# Substitutions in a minibinder against UPF0235 protein KC929_02990

The target is UPF0235 protein KC929_02990 from a Patescibacteria bacterium.

Target sequence, possibly one domain of the protein: MENKIRIAVRVQPNARVNRVEKVGVVSYRVMTTASPEAGKANQAVIKLLAKHLGVAASLITLISGGNARDKVFQIQT

Starting sequence of the 83-residue minibinder: MSEEERIEELVDEIAEVGVENISSELAEDLIDFMFGPAPPGYELEKKLKEKGFSDEEIIEIFQKAADKYVEFEEELKEELENQ

Every structure and every change in binding described here is a computed prediction, not a measurement.

## p.Tyr42Ser

With p.Tyr42Ser, the predicted interaction is essentially undisturbed. In helix 3 of the starting binder, Tyr42 only grazes target Val23, and serine does the same. Elsewhere, binder Val70 loses contact with target Ser64. The aromatic ring seems to contribute little in this setting, and the starting design remains the best so far.

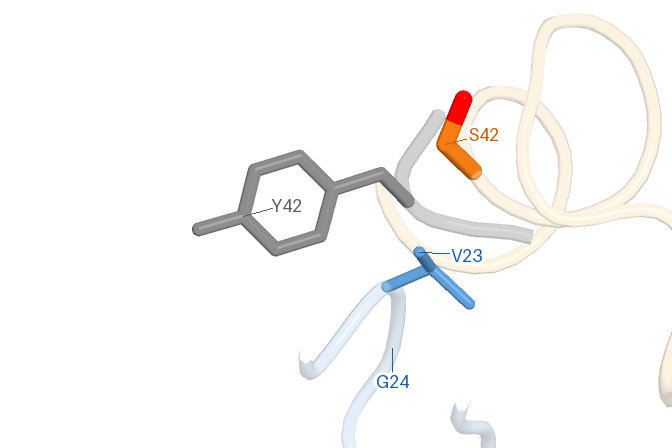
Close-up of p.Tyr42Ser, with the old side chain in gray, the new one in orange, and target Val23 and Gly24 in blue. Only one of the repeated predictions is pictured each time, with dashes for its possible hydrogen bonds; some don't hold up in repeat predictions, and the text doesn't count them.

## p.Gly41Met

The p.Gly41Met variant, modelled in complex with the target, is seemingly a stronger binder than the starting design. Glycine at this helix 3 position has no side chain and makes no steady contact, whereas methionine reaches target Val23, Gly24 and Ser27, all strand residues. The neighbouring binder Tyr42 also settles against target Val23 and Gly24 and hydrogen bonds to the backbone of target Lys22.

A flexible, nonpolar side chain plausibly covers surface that glycine leaves open, and methionine also favors a helix more than glycine does. This variant becomes the best design so far.

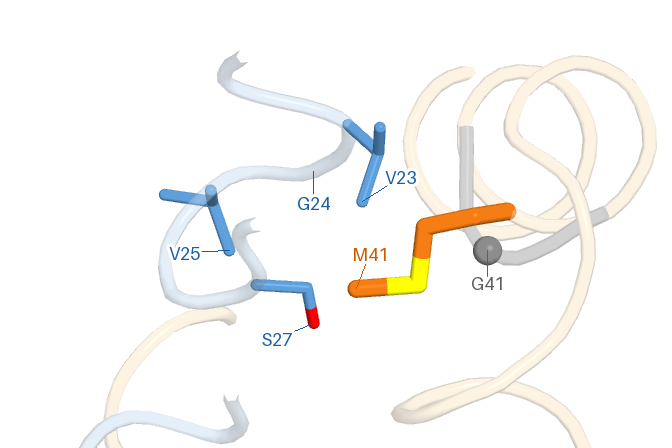
Close-up of p.Gly41Met with target Val23, Gly24, Val25 and Ser27.

## p.Ala38Glu

Once p.Ala38Glu is introduced, the design is predicted to bind more weakly than the best so far. Ala38, in binder helix 3, rests against target Val23, but glutamate finds no lasting partner. The hydrogen bonds from binder Met34 to target Ser27 and from binder Tyr42 to target Lys22 disappear, and binder Met41 leaves target Gly24, although binder Ala66 gains contact with target Arg6. A longer, charged side chain probably suits the nonpolar valine less well than a methyl group does. Alanine stays.

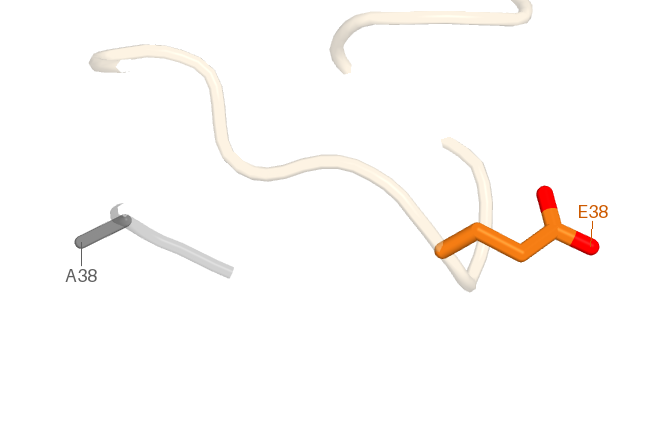
Close-up of p.Ala38Glu, with the old binder laid onto the new pose and no target residue near enough to draw.

## p.Tyr69Glu

Due to p.Tyr69Glu, the predicted interaction is severely undermined. Tyr69, in binder helix 4, lies against target Asp70 and Val72 and hydrogen bonds to the backbone of that aspartate. The variant cannot be placed on the target with confidence, so its contacts are unknown. Glutamate removes the ring and would bring a negative charge near target Asp70, either of which could be costly. The substitution is dropped.

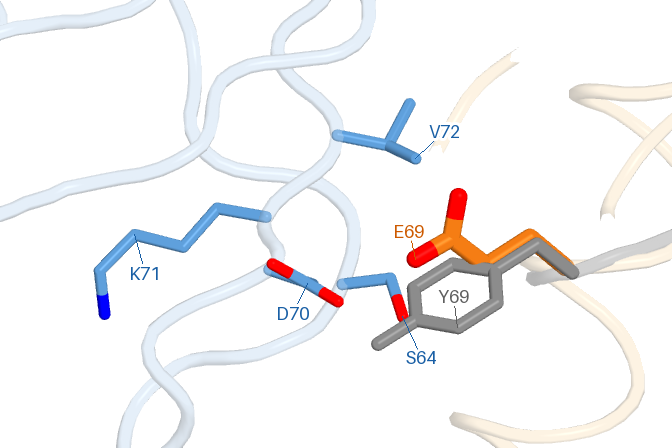
The p.Tyr69Glu variant laid onto the earlier design's pose, with target Ser64, Asp70, Lys71 and Val72.

## p.Glu9Asn/p.Ile31Leu

Modelled with the target, the p.Glu9Asn/p.Ile31Leu variant appears to be a stronger binder than the best design so far. Neither binder position, 9 in helix 1 or 31 in helix 2, touches the target steadily before or after. Binder Ala66 gains contact with target Val72, while binder Met41 and Ile59 lose target Gly24 and Val26, respectively.

These shifts do not explain the gain. An adjustment within the binder's own fold is possible, but neither substitution can be credited alone. Both are carried forward alongside p.Gly41Met.

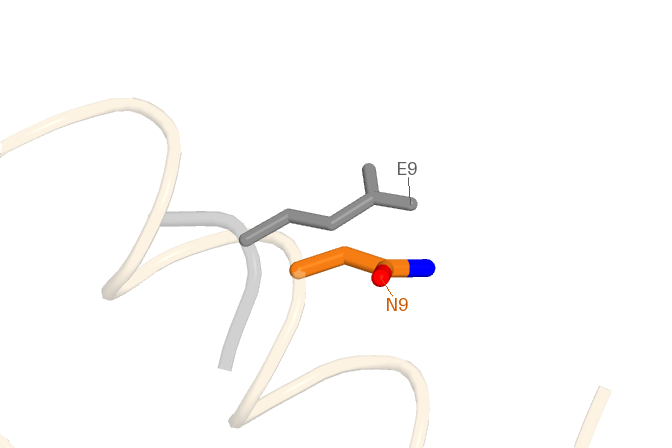
Close-up of p.Glu9Asn, with no target residue close enough to be shown.

## p.Tyr69Phe

Once p.Tyr69Phe is introduced, the design becomes a much weaker binder in the prediction. In the best design so far, binder Tyr69 touches target Ser64, Asp70 and Val72 and hydrogen bonds to the Asp70 backbone. Phenylalanine retains only the Ser64 contact, and binder Ala66 parts from target Val72.

The side chains differ only by a hydroxyl group, which suggests that its hydrogen bond helps seat the whole ring. Tyrosine is retained.

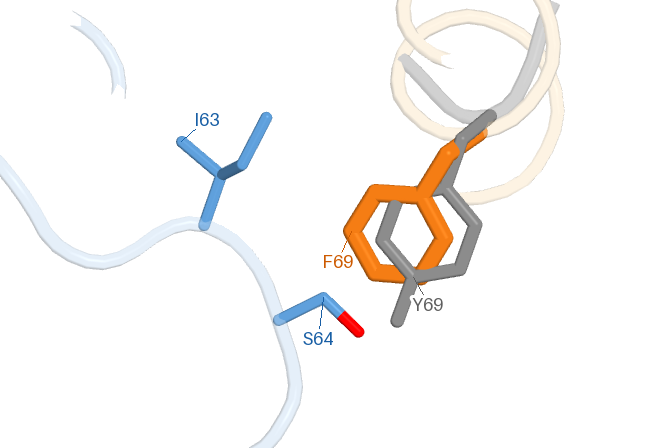
Close-up of p.Tyr69Phe with target Ile63 and Ser64, the old binder superimposed on the new pose.

## p.Phe72Lys

Due to p.Phe72Lys, the computed interaction is greatly weakened. Binder position 72, in helix 4, has no consistent target contact as either phenylalanine or lysine. Even so, binder Phe62 loses target Val25, and binder Ala66 loses target Val72. The phenylalanine may support the arrangement of the binder's helices, a job that a charged side chain would do poorly. The variant is set aside.

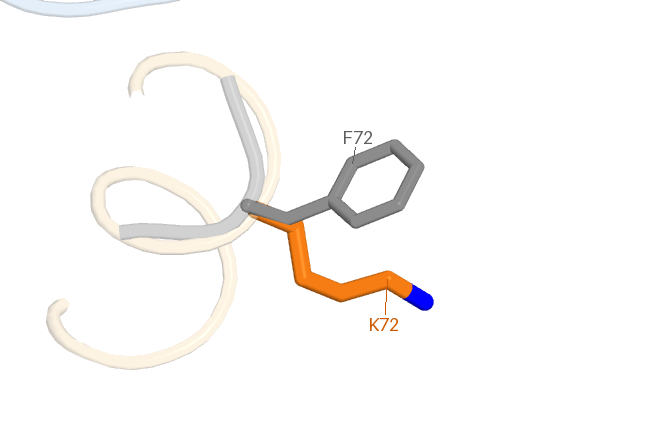
Close-up of p.Phe72Lys, with no target residue within drawing distance.

## p.Ala27Leu

The p.Ala27Leu variant, modelled in the complex, is seemingly a far weaker binder. Neither alanine nor leucine at this helix 2 position engages the target. However, the backbone of binder Met34 loses its hydrogen bond to target Ser27, binder Phe35 leaves target Val9, and binder Gln63 leaves target Ile5, while binder Ile59 regains target Val26. One reading is that the extra bulk crowds the binder's fold and displaces the residues that do face the target. Alanine is kept.

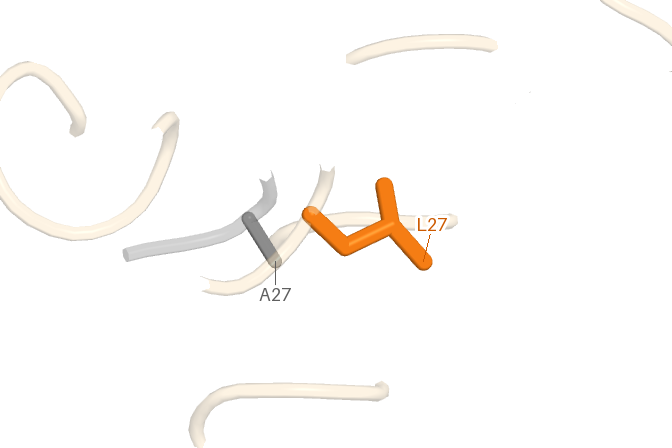
Close-up of p.Ala27Leu, with the old binder overlaid on the new pose and no target residue close enough to appear.

## p.Gly36Ser

With p.Gly36Ser in place, the design is expected to be neither a tighter nor a weaker binder. This binder loop residue just brushes target Val23 as either glycine or serine. Binder Ala66 loses target Val72 here too, so that loss alone is unlikely to explain the large declines with p.Tyr69Phe and p.Phe72Lys. The loop appears to tolerate a small side chain, but the best design so far is unchanged.

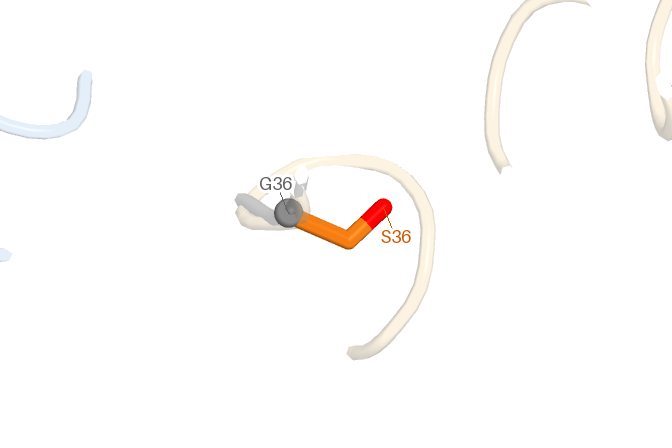
Close-up of p.Gly36Ser, with no target residue near enough to include.

## p.Tyr69Met/p.Glu73Lys

Due to p.Tyr69Met/p.Glu73Lys, the predicted interaction is badly undermined. Both positions lie in binder helix 4. Beforehand, Tyr69 sits against target Ser64, Asp70 and Val72, while binder Glu73 hydrogen bonds to target Ser64 and the backbone of target Gly65. No reliable bound arrangement emerges for the variant.

Methionine lacks the tyrosine hydroxyl, and the charged end of lysine cannot accept hydrogen bonds as a carboxylate does. Either could matter, and their effects cannot be separated here. Neither is kept.

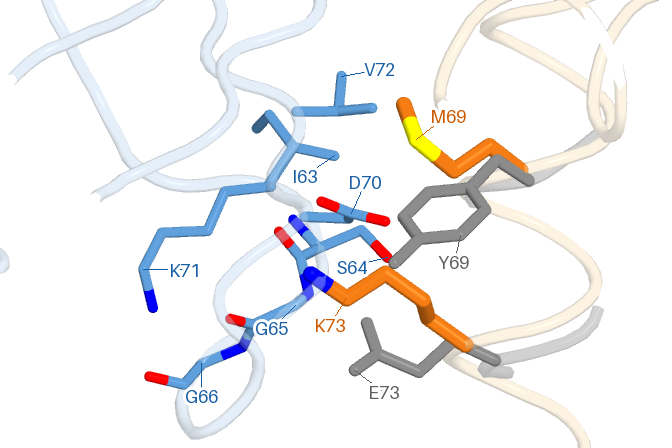
The p.Tyr69Met/p.Glu73Lys variant laid onto the earlier pose, with target Ile63 through Gly66 and Asp70 through Val72.

## p.Tyr42Met/p.Val70Ala

In the modelled complex, the p.Tyr42Met/p.Val70Ala variant looks like a weaker binder. At binder position 42, methionine gives up the hydrogen bond to target Lys22 and the contact with target Gly24, and only skims target Val23. In binder helix 4, Val70 nestles among target Ile63, Ser64 and Val72, whereas alanine scarcely reaches Ile63 and Ser64.

Alanine may leave this largely nonpolar patch underfilled, though the paired change prevents assigning the loss to it. Both substitutions are discarded.

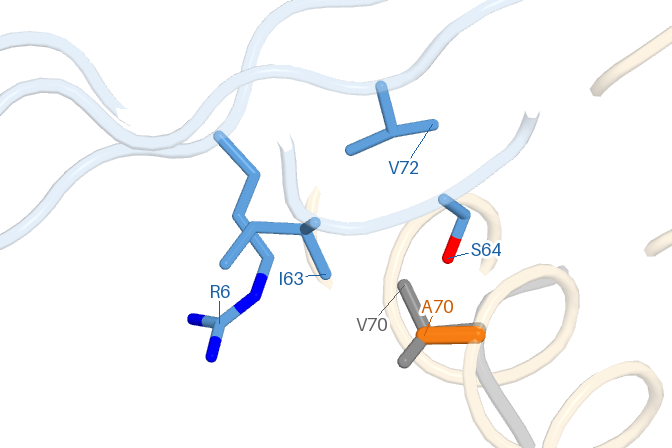
Close-up of p.Val70Ala with target Arg6, Ile63, Ser64 and Val72.

## p.Glu45Lys/p.Val70Ala

Once p.Glu45Lys/p.Val70Ala is introduced, predicted binding becomes far weaker than in the best design so far. Glu45, in binder helix 3, lies along target Gly24 and Val25 and hydrogen bonds to the Val25 backbone, while binder Val70 covers target Ile63, Ser64 and Val72. The variant's placement is too uncertain to read new contacts.

Lysine could not accept a hydrogen bond from a backbone amide, which may compound the shortening at binder position 70. Neither substitution is isolated here, and the pair is not carried forward.

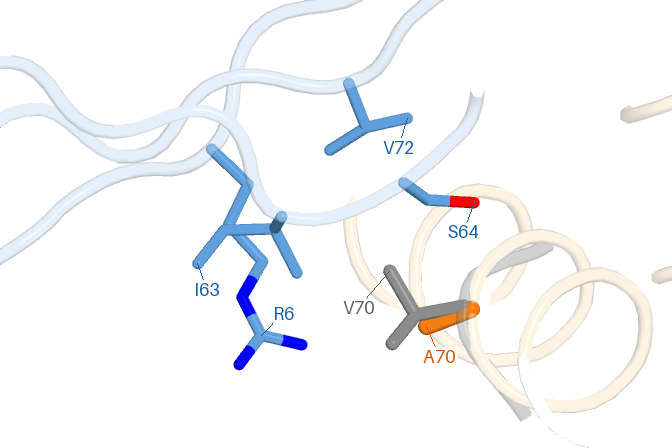
Close-up of p.Val70Ala, with the variant laid onto the earlier pose beside target Arg6, Ile63, Ser64 and Val72.

## p.Met41Phe

With p.Met41Phe, the computed interaction is sharply undermined. Binder Met41 rests on target Val23, but phenylalanine meets target Val26 instead, and the binder shifts on the target. New contacts form between binder Glu45 and target Ser27, binder Asp55 and target Val25, and binder Ile59 and target Val26. Meanwhile, binder Met34 and Phe35 both leave target Ala8, and Met34 loses its hydrogen bond to target Ser27.

Nonpolar character alone is apparently insufficient: a rigid ring may not fit where methionine can bend. Methionine stays.

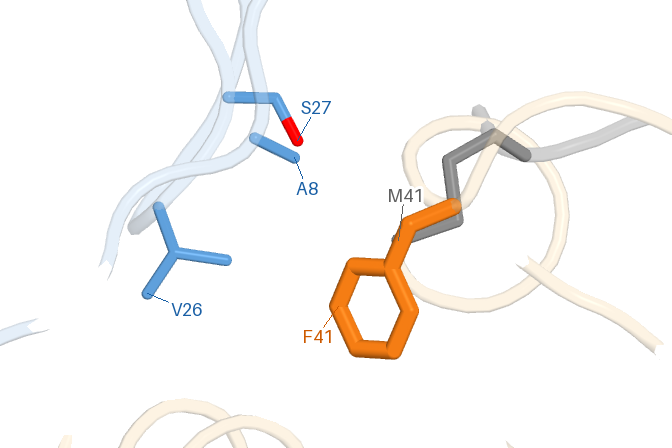
Close-up of p.Met41Phe with target Ala8, Val26 and Ser27, the old binder laid onto the new pose.

## p.Tyr42Leu

The p.Tyr42Leu variant, modelled with the target, is seemingly a stronger binder. Binder Tyr42 contacts target Val23 and Gly24 and hydrogen bonds to the backbone of target Lys22, whereas leucine makes only glancing contact with Val23.

The contacts do not account for the improvement. Leucine may suit helix 3 better, but that is conjecture, since methionine also favors helices and appears here only in a variant that fares worse and includes p.Val70Ala. The leucine joins the best design so far.

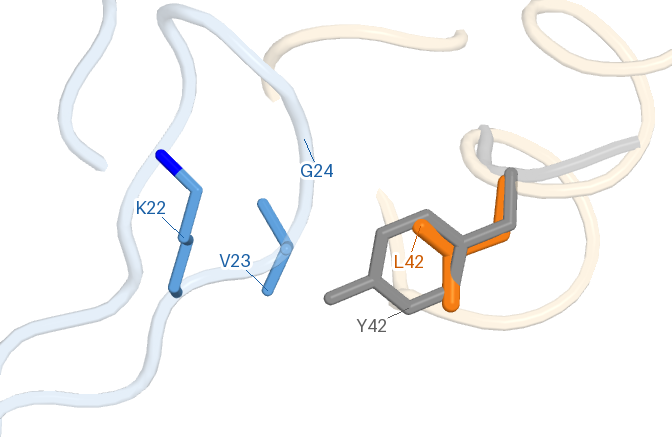
Close-up of p.Tyr42Leu with target Lys22, Val23 and Gly24.

## p.Phe35Leu

Once p.Phe35Leu is introduced, the design is predicted to become a much weaker binder. Phe35, in binder helix 2, spans target Ala8 and Val9 on one strand and Asp70 and Lys71 on another, and its backbone hydrogen bonds to target Arg10. Leucine keeps that bond and touches target Ala8, Arg10 and Asp70, but misses Val9 and Lys71. Binder Met34 gains target Val26.

The broad, flat ring probably bridges these strands better than a smaller, branched side chain can. Phenylalanine is retained.

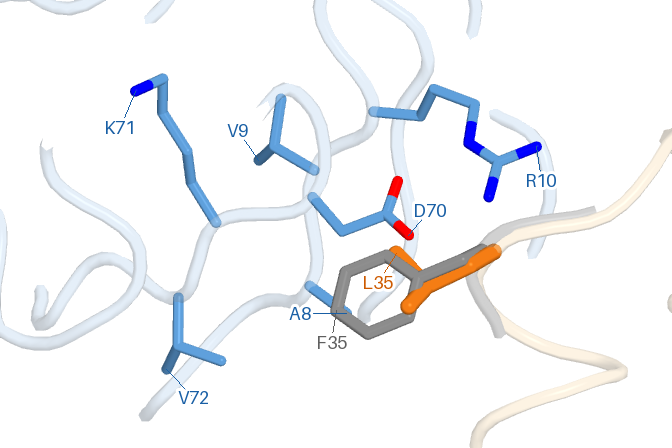
Close-up of p.Phe35Leu with target Ala8, Val9, Arg10, Asp70, Lys71 and Val72.

## p.Pro40Ala

After p.Pro40Ala, the predicted interaction is largely undisturbed. Neither proline nor alanine at this position in binder helix 3 makes steady contact with the target. The backbone restraint that proline supplies appears dispensable, but alanine brings no clear benefit and is not adopted.

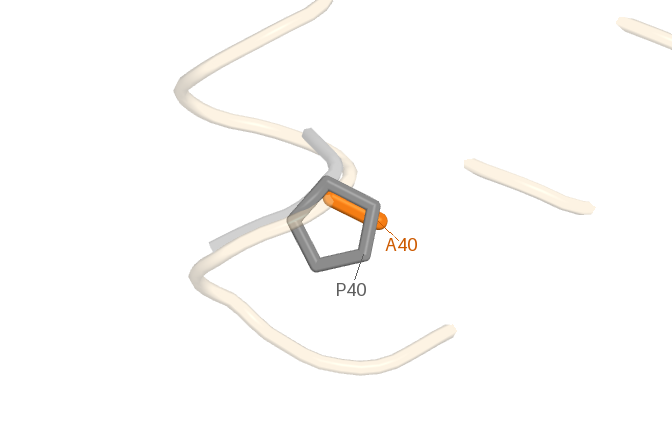
Close-up of p.Pro40Ala, with no target residue close enough to draw.

## p.Tyr69Leu

Modelled in the complex, the p.Tyr69Leu variant appears to be a far weaker binder. Leucine still touches target Ser64 and Val72 but loses both the contact and the hydrogen bond with target Asp70. The binder repositions: its Glu45 bonds to target Ser27, and its Asp55 and Ile58 meet target Val25. Its Met34 and Phe35 leave target Ala8, and Met34 no longer bonds to target Ser27.

As with phenylalanine, nonpolar contact seems unable to replace the tyrosine's link to the target backbone. The variant is dropped.

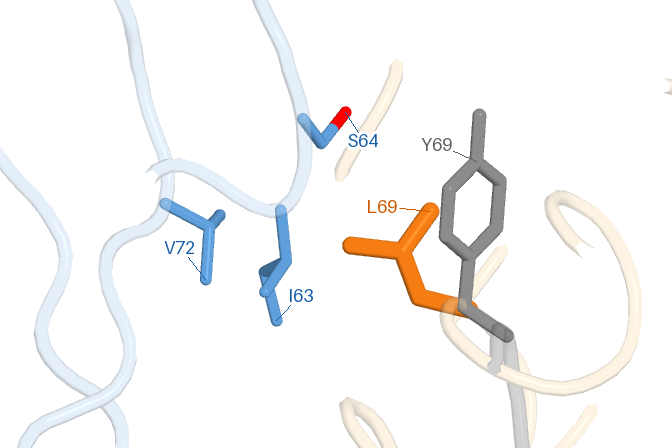
Close-up of p.Tyr69Leu with target Ile63, Ser64 and Val72, the old binder superimposed on the new pose.

## p.Tyr69Ser

Once p.Tyr69Ser is introduced, the design is expected to bind much more weakly. Serine hardly reaches target Ser64 and Val72 and loses target Asp70 altogether, while binder Val70 slips off target Ser64. Serine has a hydroxyl, but presumably holds it too close to the helix to make the tyrosine's hydrogen bond, and it offers no ring to cover the surface. Tyrosine stays.

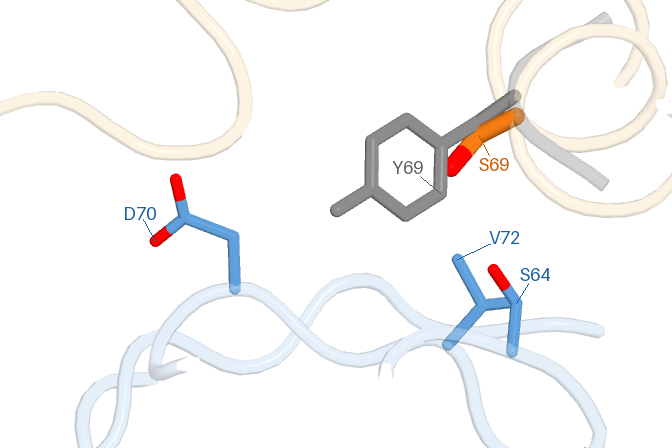
Close-up of p.Tyr69Ser with target Ser64, Asp70 and Val72.

## The best design overall

The best design carries p.Glu9Asn/p.Ile31Leu/p.Gly41Met/p.Tyr42Leu. It is predicted to bind far better than the starting design, and its interface is modelled with confidence.

Final sequence: MSEEERIENLVDEIAEVGVENISSELAEDLLDFMFGPAPPMLELEKKLKEKGFSDEEIIEIFQKAADKYVEFEEELKEELENQ

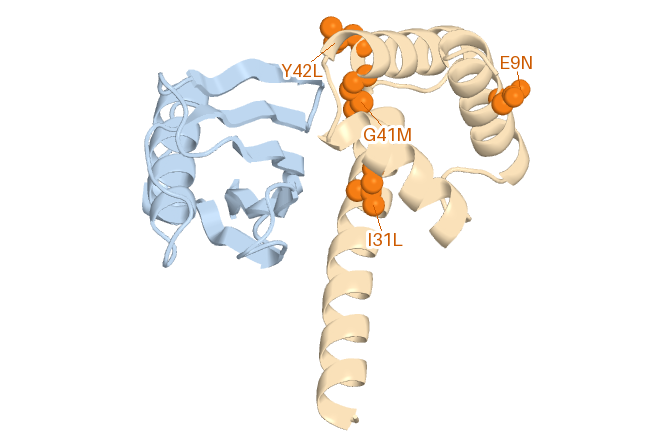
The whole final complex, with the target in pale blue, the binder in pale orange and the side chains that differ from the start as orange spheres.

## What this target wants from a binder

The predictions favor aromatic anchors at binder positions 35 and 69. Phe35 bridges the target strands bearing Ala8 and Lys71, where leucine serves much less well. Tyr69 seems to need both its ring and its hydroxyl to cover target Val72 and reach the backbone of target Asp70, since every replacement tried fares far worse.

Along target Val23 to Ser27, the predictions favor a binder with small Ala38, flexible nonpolar Met41, and Leu42, although the leucine's advantage is unexplained. They also support keeping binder Glu45 and Glu73 as hydrogen bond acceptors and binder Val70 against target Ile63, Ser64 and Val72, but that evidence comes only from paired substitutions. Binder Met34, Ile59, Phe62, Gln63 and Asp67, the last forming a salt bridge with target Arg6, complete the modelled interface and remain untested.

The changes to avoid, by these predictions, are glutamate at binder position 38, a rigid ring at 41, and any loss of the aromatic anchors. Positions without target contact also deserve care: binder Asn9 and Leu31 are favored as a pair, whereas a bulkier leucine at 27 or a charged lysine at 72 greatly weakens predicted binding.